# Mutating a minibinder against a DUF3795 domain-containing protein

A helical glutamine, flanked in sequence by a phenylalanine and a cysteine, marked the site on this DUF3795 domain-containing protein. Around it lay a tyrosine, stretches of loop and several acidic side chains.

Target sequence: MNSYSEILNKLGPCGLNCSKCFAFANGDIKELSSELKKSLGNFDIYAERFIELLNKPVFKKFPDFKVMLNHFATVKCKGCRNDECKLFSACKVKQCSKDHNVDFCFQCAEFPCNKHGFDEHLAKRWITIQNKMEDNGVEVYYNEIRDLPRY

Starting minibinder, 68 residues: VDLFAQARGSPAGLARAILAATPEERRAAREEWARVPKSGLSPEERELRRVGRILLSRLGRLDARHYV

Structure prediction before any mutation:
């Protein structure tokens, strides 16, 4: 069972899971990308050889894959409670939650509101997530989604 | 501190407990609120939760403004 403080490090006030966010410095995508990069070693040298040796044109894509892998391995976001959102630049939830001294939006008397800065699709997801957290409790909610992909 | 338990099932008791609490006690109550599932509550407990949401939210804003 995770402590409440551990849950706050993983869930933003909006309820999105930072541990599965591509931008999170302590997230699974960065960790797995770093491990994969390490395991691949000098594979870029061999990828050109495998085009000819294996007659497999998929290896022509390795340079672009390496660019993306390096991007994931070097992300630096400190999480939605400590950094500005890297996905939704118009998001106002971090500062709003601090101004209202709440951990999650469902704890605010104004919820649901229009002050979040989200587009329609994210706002619908936000309402669904907040209701689930309130209905089930944040510990149960986090345990249900902790291993699910964010995307 | 469990302010909802201190209320003894009374909305007025809950209001008195929240108003008398320190900002830290209200912070702890918000944590407990986040952990306790709404789906298992009786109608009476849900009404206490509704009253607590209003009071903790309004006082939470005041608590944040007194931060220096």

All structures and binding effects described here were predicted by computation, and none was measured.

That glutamine, target Gln107, initially met Arg30 and Trp33 on the binder's third helix. The following binder loop ran along target Glu134 to Asn136, and the fourth helix reached target His100, Asn101 and Cys108 to Phe111. A script chose the binder mutations, and each variant was built on and compared with the baseline, the best design up to that point.

## 1. Arg30His and Glu31Arg

When Arg30His and Glu31Arg were introduced into the third helix, predicted binding improved. His30 gave up the arginine's contacts with target Asn101, instead resting against target Gln107 and adding a hydrogen bond to its backbone. Arg31 lay against target Tyr4, as the glutamate had, and also formed a salt bridge with target Asp103. A positive charge probably suited this acidic neighbor, although neither mutation was tested alone. Both entered the baseline.

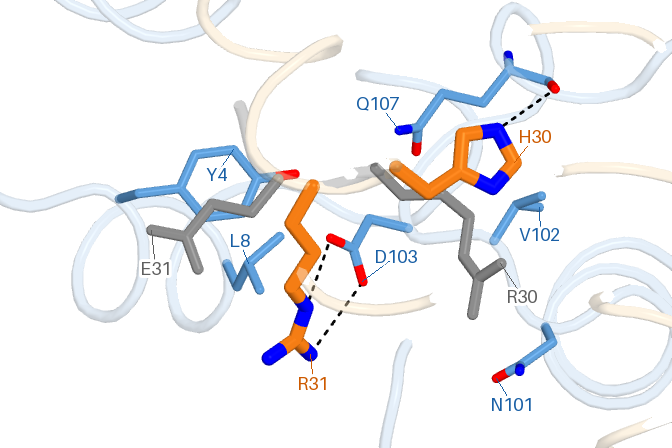
Arg30His and Glu31Arg, with old side chains in gray, new ones in orange, and target residues including Tyr4, Asp103 and Gln107 in blue. The close-ups each come from a single predicted structure, whose polar contacts are dashed; the text counts only contacts that most of the models share.

## 2. Ala34Ser, Pro37Ala and Arg61Met

According to the prediction, the Ala34Ser, Pro37Ala and Arg61Met variant bound far worse than the baseline. Ser34 gained a hydrogen bond to target Gln107, but the backbone of binder His30 lost its own. Ala37, in the loop, still touched target Asn136. Neutral Met61 stayed against target His100 without the salt bridge to target Glu110, and new salt bridges elsewhere apparently did not compensate.

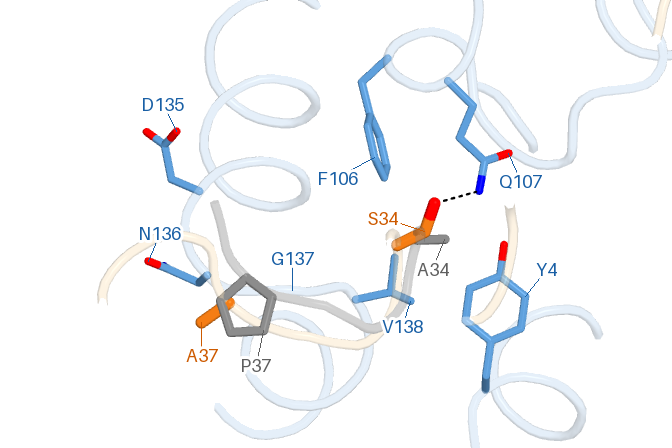
Ala34Ser and Pro37Ala near target Phe106, Gln107 and Asn136.

## 3. Arg49Trp, Gly52Ala and Arg53Lys

Scoring Arg49Trp, Gly52Ala and Arg53Lys, all in the fourth helix, suggested better binding. Lys53 kept the hydrogen bond to the backbone of target Phe106 but lost the arginine's links to target Cys108, Phe111 and Glu134. Neither Trp49 nor Ala52 made lasting target contact, while binder Trp33 settled against target Phe106, Gln107 and Glu134. That packing may have helped, as may alanine's greater tendency than glycine to form a helix. All three mutations were carried forward.

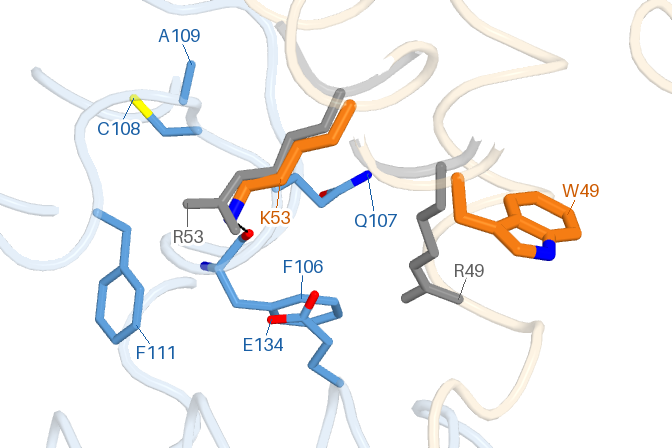
Arg53Lys and Arg49Trp with target Phe106, Cys108, Phe111 and Glu134.

## 4. Arg31Lys and Arg35Tyr

With Arg31Lys and Arg35Tyr, the modelled binder held the target much less firmly. Both positions still touched target Tyr4, but their respective salt bridges to target Asp103 and Glu139 disappeared. Tyrosine carries no charge, and lysine, though positive, may have lacked the reach or geometry of arginine.

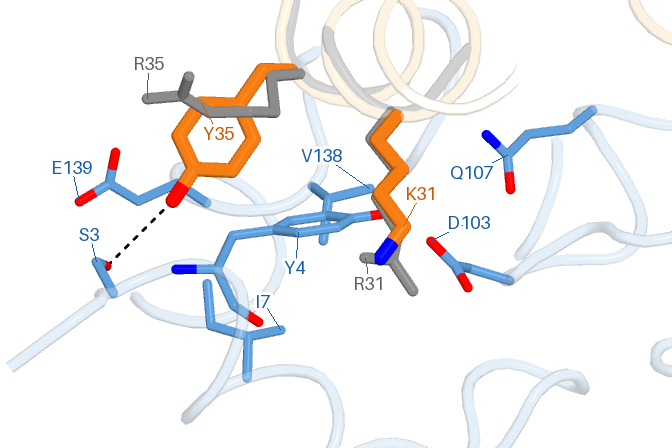
Arg35Tyr and Arg31Lys beside target Tyr4, Asp103 and Glu139.

## 5. His30Tyr and Ala34Met

Introducing His30Tyr and Ala34Met weakened predicted binding sharply. In the baseline, both positions lay against target Gln107, and Ala34 also shared a backbone hydrogen bond with target Val138. Larger side chains may have crowded this close approach, but the variant could not be placed reliably on the target.

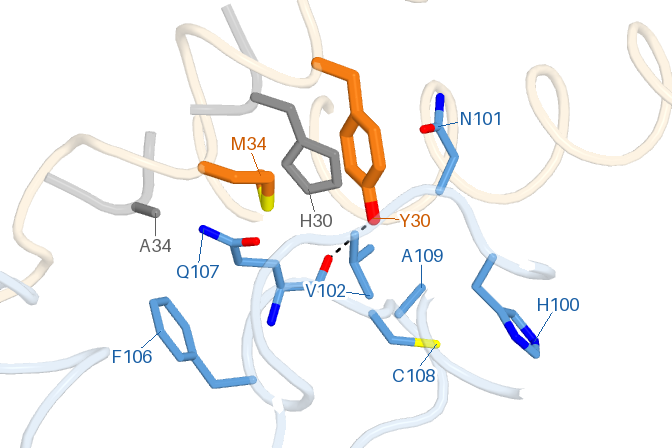
His30Tyr and Ala34Met with target Asn101, Phe106 and Gln107.

## 6. His30Arg and Arg31Glu

The His30Arg and Arg31Glu variant was predicted to bind far worse than the baseline. Restoring these starting residues sent Arg30 back to target Asn101, with which binder Arg27 lost contact. Glu31 could not pair with the like-charged target Asp103. The reversal supported the value of His30 and Arg31 as a pair.

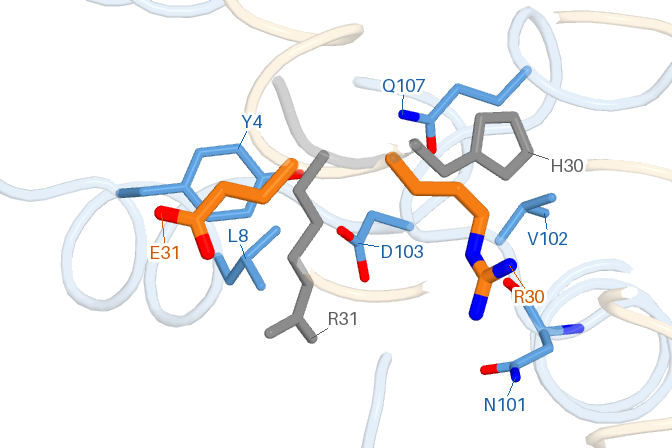
His30Arg and Arg31Glu near target Tyr4, Asn101, Asp103 and Gln107.

## 7. Ala34Gln, Ser39Asn and Arg61Tyr

Evaluating Ala34Gln, Ser39Asn and Arg61Tyr suggested much poorer binding, and no dependable arrangement of the complex emerged. Ala34 had fitted against target Phe106 and Gln107, Ser39 had hydrogen-bonded to the backbone of target Asp135, and Arg61 had paired with target Glu110. Added bulk and lost charge were both plausible causes.

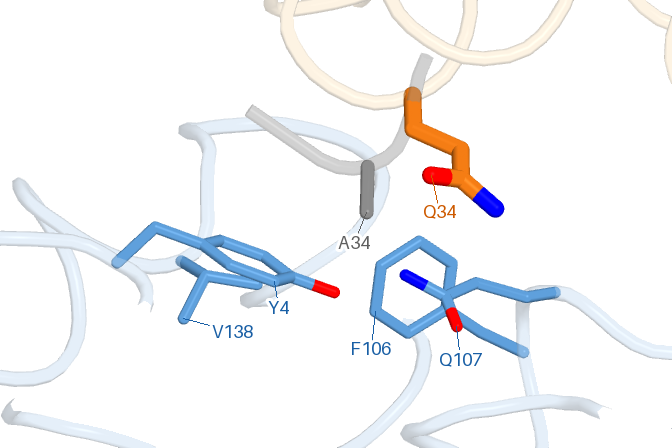
Ala34Gln among target Tyr4, Phe106, Gln107 and Val138.

## 8. Ala34Ile, Lys53Asp and Arg58Lys

With Ala34Ile, Lys53Asp and Arg58Lys, the computed hold was much weaker, and the binder sat differently. Ile34 touched target Phe106, Glu134 and Gly137 but lost the backbone hydrogen bond with target Val138. Asp53 lost the lysine's bond to target Phe106, plausibly because a short, negative side chain is a poor partner for a backbone carbonyl. Position 58 had only grazed target Ala109 and now made no stable contact.

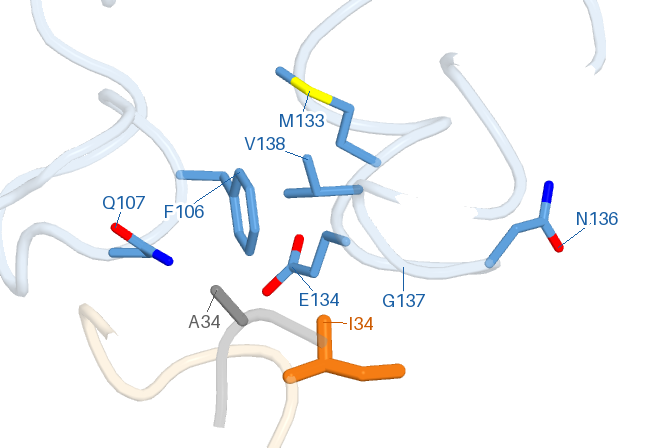
Ala34Ile with target Phe106, Glu134, Gly137 and Val138.

## 9. Arg31His, Arg35Ala and Ile54Leu

Once Arg31His, Arg35Ala and Ile54Leu were introduced, predicted binding fell steeply. His31 stayed against target Tyr4 without bridging to target Asp103, and Ala35 lost both the packing against Tyr4 and the salt bridge to target Glu139. Position 54 merely brushed target Ala109 before and after, so the missing arginines were the likelier cause.

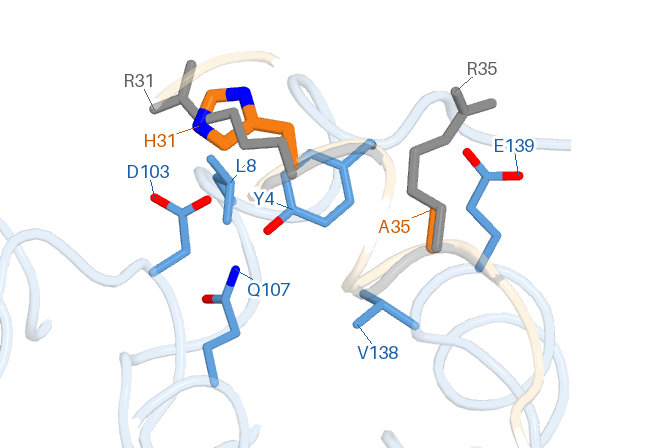
Arg31His and Arg35Ala near target Tyr4, Asp103 and Glu139.

## 10. Arg31Tyr, Arg35Phe and Ser57Lys

In the prediction, the Arg31Tyr, Arg35Phe and Ser57Lys variant bound far worse than the baseline, and its placement was uncertain. Neutral aromatic rings could not supply the salt bridges to target Asp103 and Glu139. Lysine may also have been too long where Ser57 had nestled against target Cys108 and Ala109.

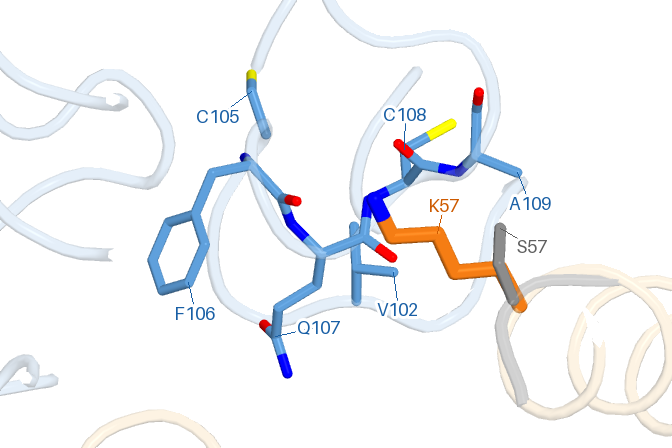
Ser57Lys, overlaid on the baseline's pose, with target Gln107, Cys108 and Ala109.

## 11. Arg31Glu and Gly60Ser

Scoring Arg31Glu and Gly60Ser pointed to much poorer binding. Ser60 preserved the glycine's backbone hydrogen bond to target Asn101, whereas Glu31 lost the salt bridge to target Asp103. Binder His30 also lost its bond to the backbone of target Gln107. Charge reversal was the likelier explanation, in line with variant 6, though a cost from the serine could not be excluded.

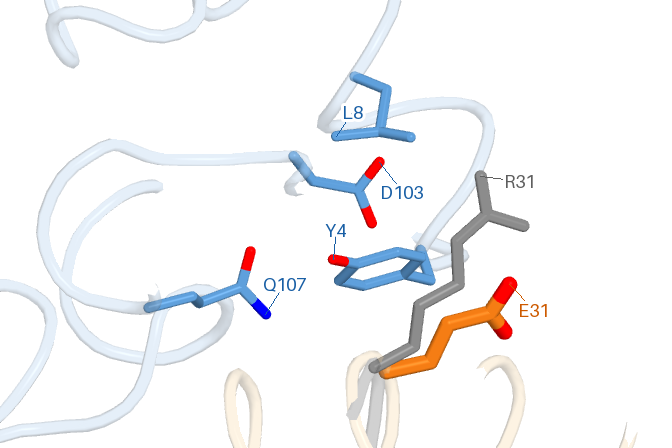
Arg31Glu beside target Tyr4, Leu8, Asp103 and Gln107.

## 12. Ala34Leu, Pro37Glu and Ser57Ala

With Ala34Leu, Pro37Glu and Ser57Ala, the binder was expected to hold the target far less firmly. No trustworthy pose was available to show why. Leucine may have overfilled the space beside target Phe106, and glutamate replaced a rigid proline that had leaned on target Asn136. Ala57 lacked the hydroxyl that had bonded to the backbone of target Ala109.

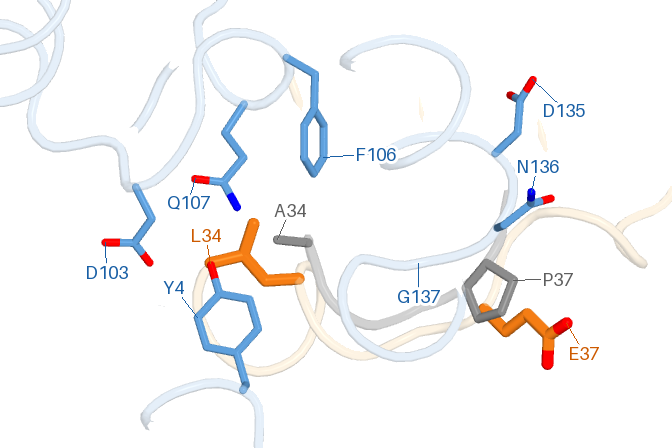
Ala34Leu and Pro37Glu with target Phe106, Gln107, Asp135 and Asn136.

## 13. His30Ser, Ala34Ile and Gly60Gln

Introducing His30Ser, Ala34Ile and Gly60Gln greatly weakened predicted binding. Ser30 lost the histidine's hydrogen bonds and nearly all contact with target Gln107. This time Ile34 kept the backbone bond with target Val138 and added packing against target Tyr4 and Phe104, while Gln60 engaged target Asn101 more extensively. A larger residue could thus be accommodated at 34, though perhaps only at a cost to neighboring contacts.

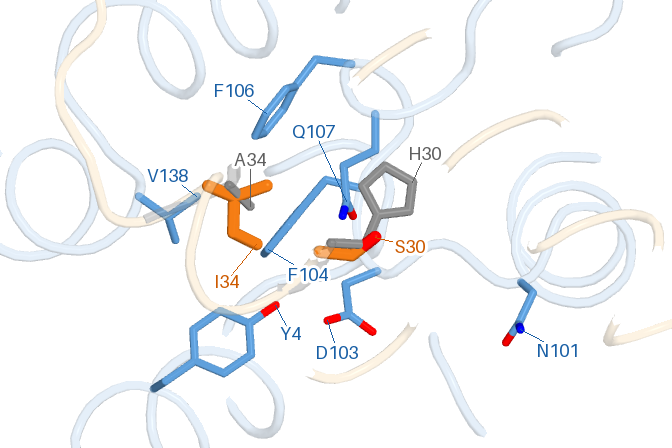
Ala34Ile and His30Ser among target Tyr4, Phe104, Gln107 and Val138.

## 14. Arg27Phe, Pro37Glu and Arg61Asp

The Arg27Phe, Pro37Glu and Arg61Asp variant was computed to bind far worse than the baseline, with no well-defined position on the target. The mutations removed the arginines that had paired with target Asp103 and Glu110 and added negative charge. Repulsion from the acidic site was a reasonable inference.

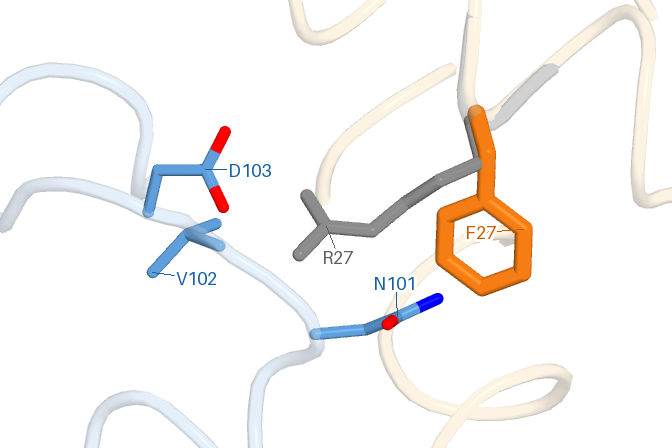
Arg27Phe, overlaid on the baseline's pose, with target Asn101, Val102 and Asp103.

## 15. Lys38Tyr and Ala64Ser

Evaluating Lys38Tyr and Ala64Ser suggested much poorer binding. In the loop, Tyr38 kept its contacts with target Glu134 but lost the backbone hydrogen bond with target Asp135. The more polar Ser64 only skimmed target Asn101, where alanine had packed. Binder Arg27, Arg31 and Trp33 also shed contacts, but no single change clearly explained so large a drop.

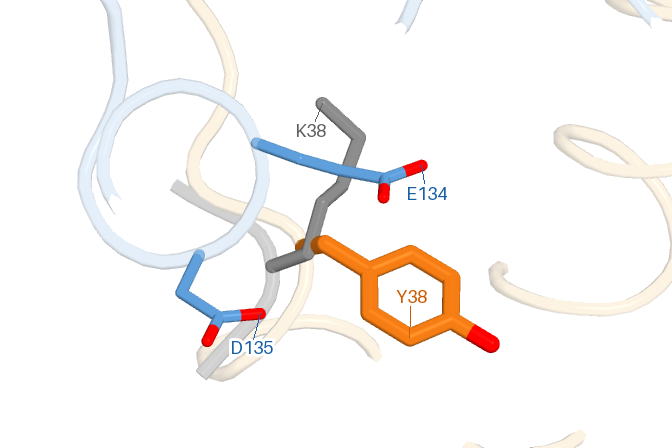
Lys38Tyr beside target Glu134 and Asp135.

## 16. Glu32Arg, Trp33Tyr and Ala64Leu

With Glu32Arg, Trp33Tyr and Ala64Leu, the modelled binder held the target more firmly. Tyr33 retained the tryptophan's packing and added a hydrogen bond to target Glu134, whose carboxylate is a natural partner for a hydroxyl. Binder Lys53 gained a salt bridge to that same glutamate, and the longer Leu64 reached target Asp99 as well as Asn101. Arg32 made no persistent contact but may have improved the overall charge match. Binder Arg27 and Arg31 lost some contacts while keeping their salt bridges. All three mutations joined the baseline.

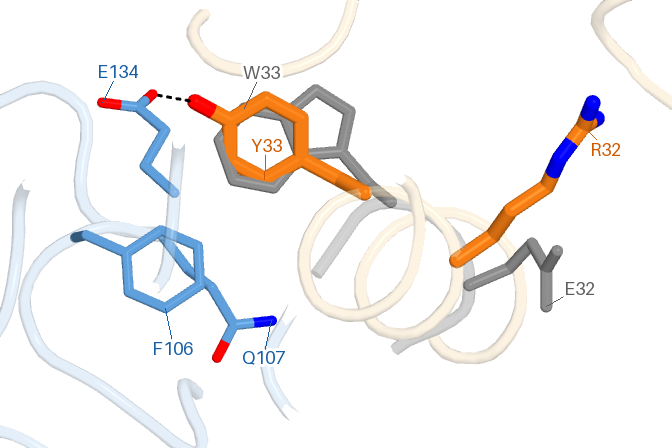
Trp33Tyr and Glu32Arg with target Phe106, Gln107 and Glu134.

## 17. Tyr33Trp, Ala34Pro and Ser57Thr

When Tyr33Trp, Ala34Pro and Ser57Thr were introduced, predicted binding weakened greatly and the pose became unreliable. Tryptophan lacked the hydroxyl available to target Glu134, and threonine added a branch beside target Cys108 and Ala109. Since Trp33 had served in earlier baselines, the helix-disrupting proline was a stronger suspect.

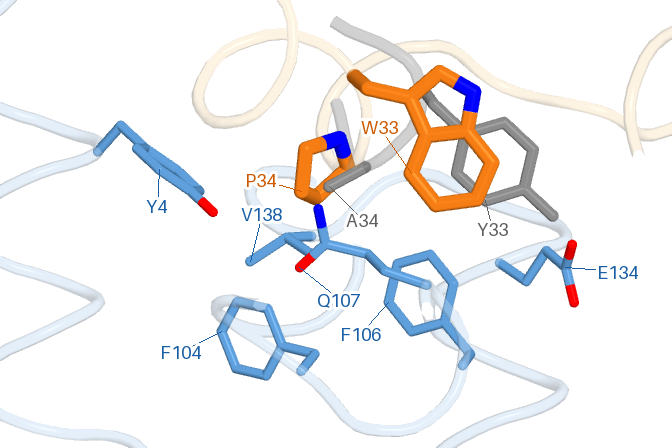
Ala34Pro and Tyr33Trp near target Phe106, Gln107, Glu134 and Val138.

## 18. Tyr33Glu, Ala34Ile and Gly60Ala

According to the prediction, the Tyr33Glu, Ala34Ile and Gly60Ala variant bound far worse than the baseline. Its contacts could not be assigned with confidence. Glutamate removed the aromatic ring and may have repelled target Glu134, while the other mutations enlarged residues whose backbones had bonded to target Val138 and Asn101.

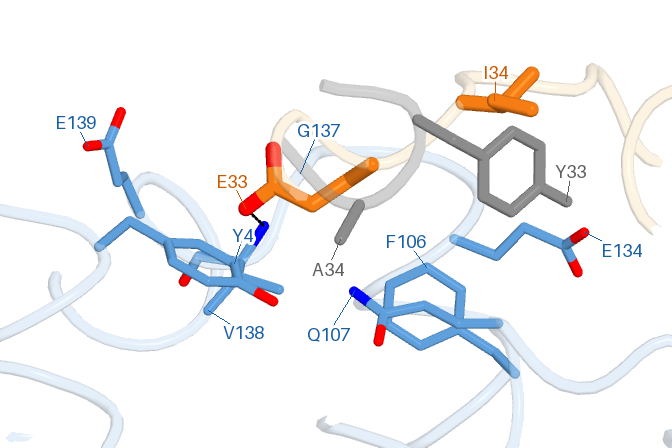
Tyr33Glu and Ala34Ile with target Phe106, Gln107, Glu134 and Val138.

## 19. Ala34Glu and Leu64Phe

Scoring Ala34Glu and Leu64Phe indicated much poorer binding, without a credible model of the complex. A charged side chain was probably hard to bury where alanine had met target Tyr4, Phe106 and Gln107. The effect of phenylalanine near target Asp99 and Asn101 remained unresolved.

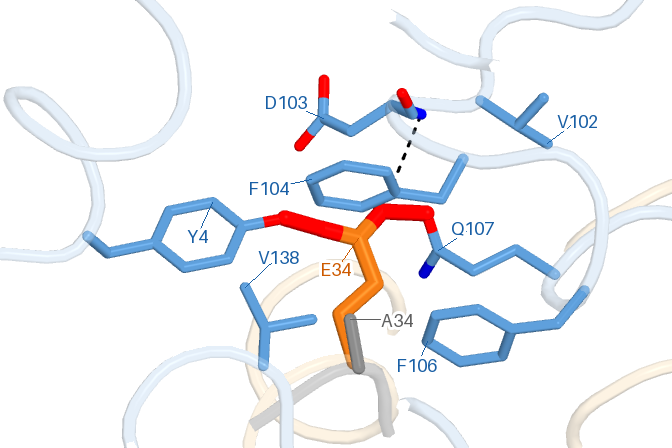
Ala34Glu among target Tyr4, Asp103, Phe106 and Gln107.

## The final design and what the target favored

Variant 16 was the best design overall, with far better predicted binding than the start and a confidently modelled interface. It carried Arg30His, Glu31Arg, Glu32Arg, Trp33Tyr, Arg49Trp, Gly52Ala, Arg53Lys and Ala64Leu.

Final sequence: VDLFAQARGSPAGLARAILAATPEERRAAHRRYARVPKSGLSPEERELWRVAKILLSRLGRLDLRHYV

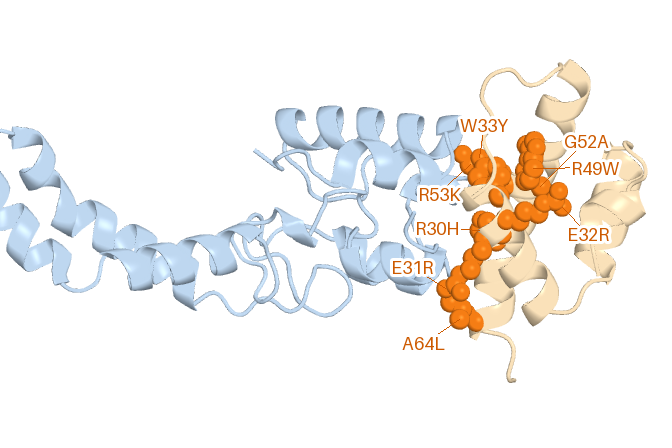
The whole final complex, with the target in pale blue, the binder in pale orange and the side chains that differ from the start as orange spheres.

The predictions favored long, positive side chains facing the target's acids: binder Arg27 and Arg31 at target Asp103, Arg35 at target Glu139, Lys53 at target Glu134 and Arg61 at target Glu110. Around target Gln107, they favored histidine at binder position 30, an aromatic ring at 33 (tyrosine in the best design) and a small alanine at 34. Backbone hydrogen bonds from binder Lys38, Ser39 and Gly60, the small hydroxyl side chain of Ser57, and nonpolar packing by Pro37 and Leu64 completed the interface.

The predictions argued against replacing the salt-bridging arginines, pointing acidic side chains at the site, or substituting binder Ala34, since every variant that changed it fared far worse. Because mutations always came in groups, these preferences were inferred from patterns across variants, and none was established for a residue alone.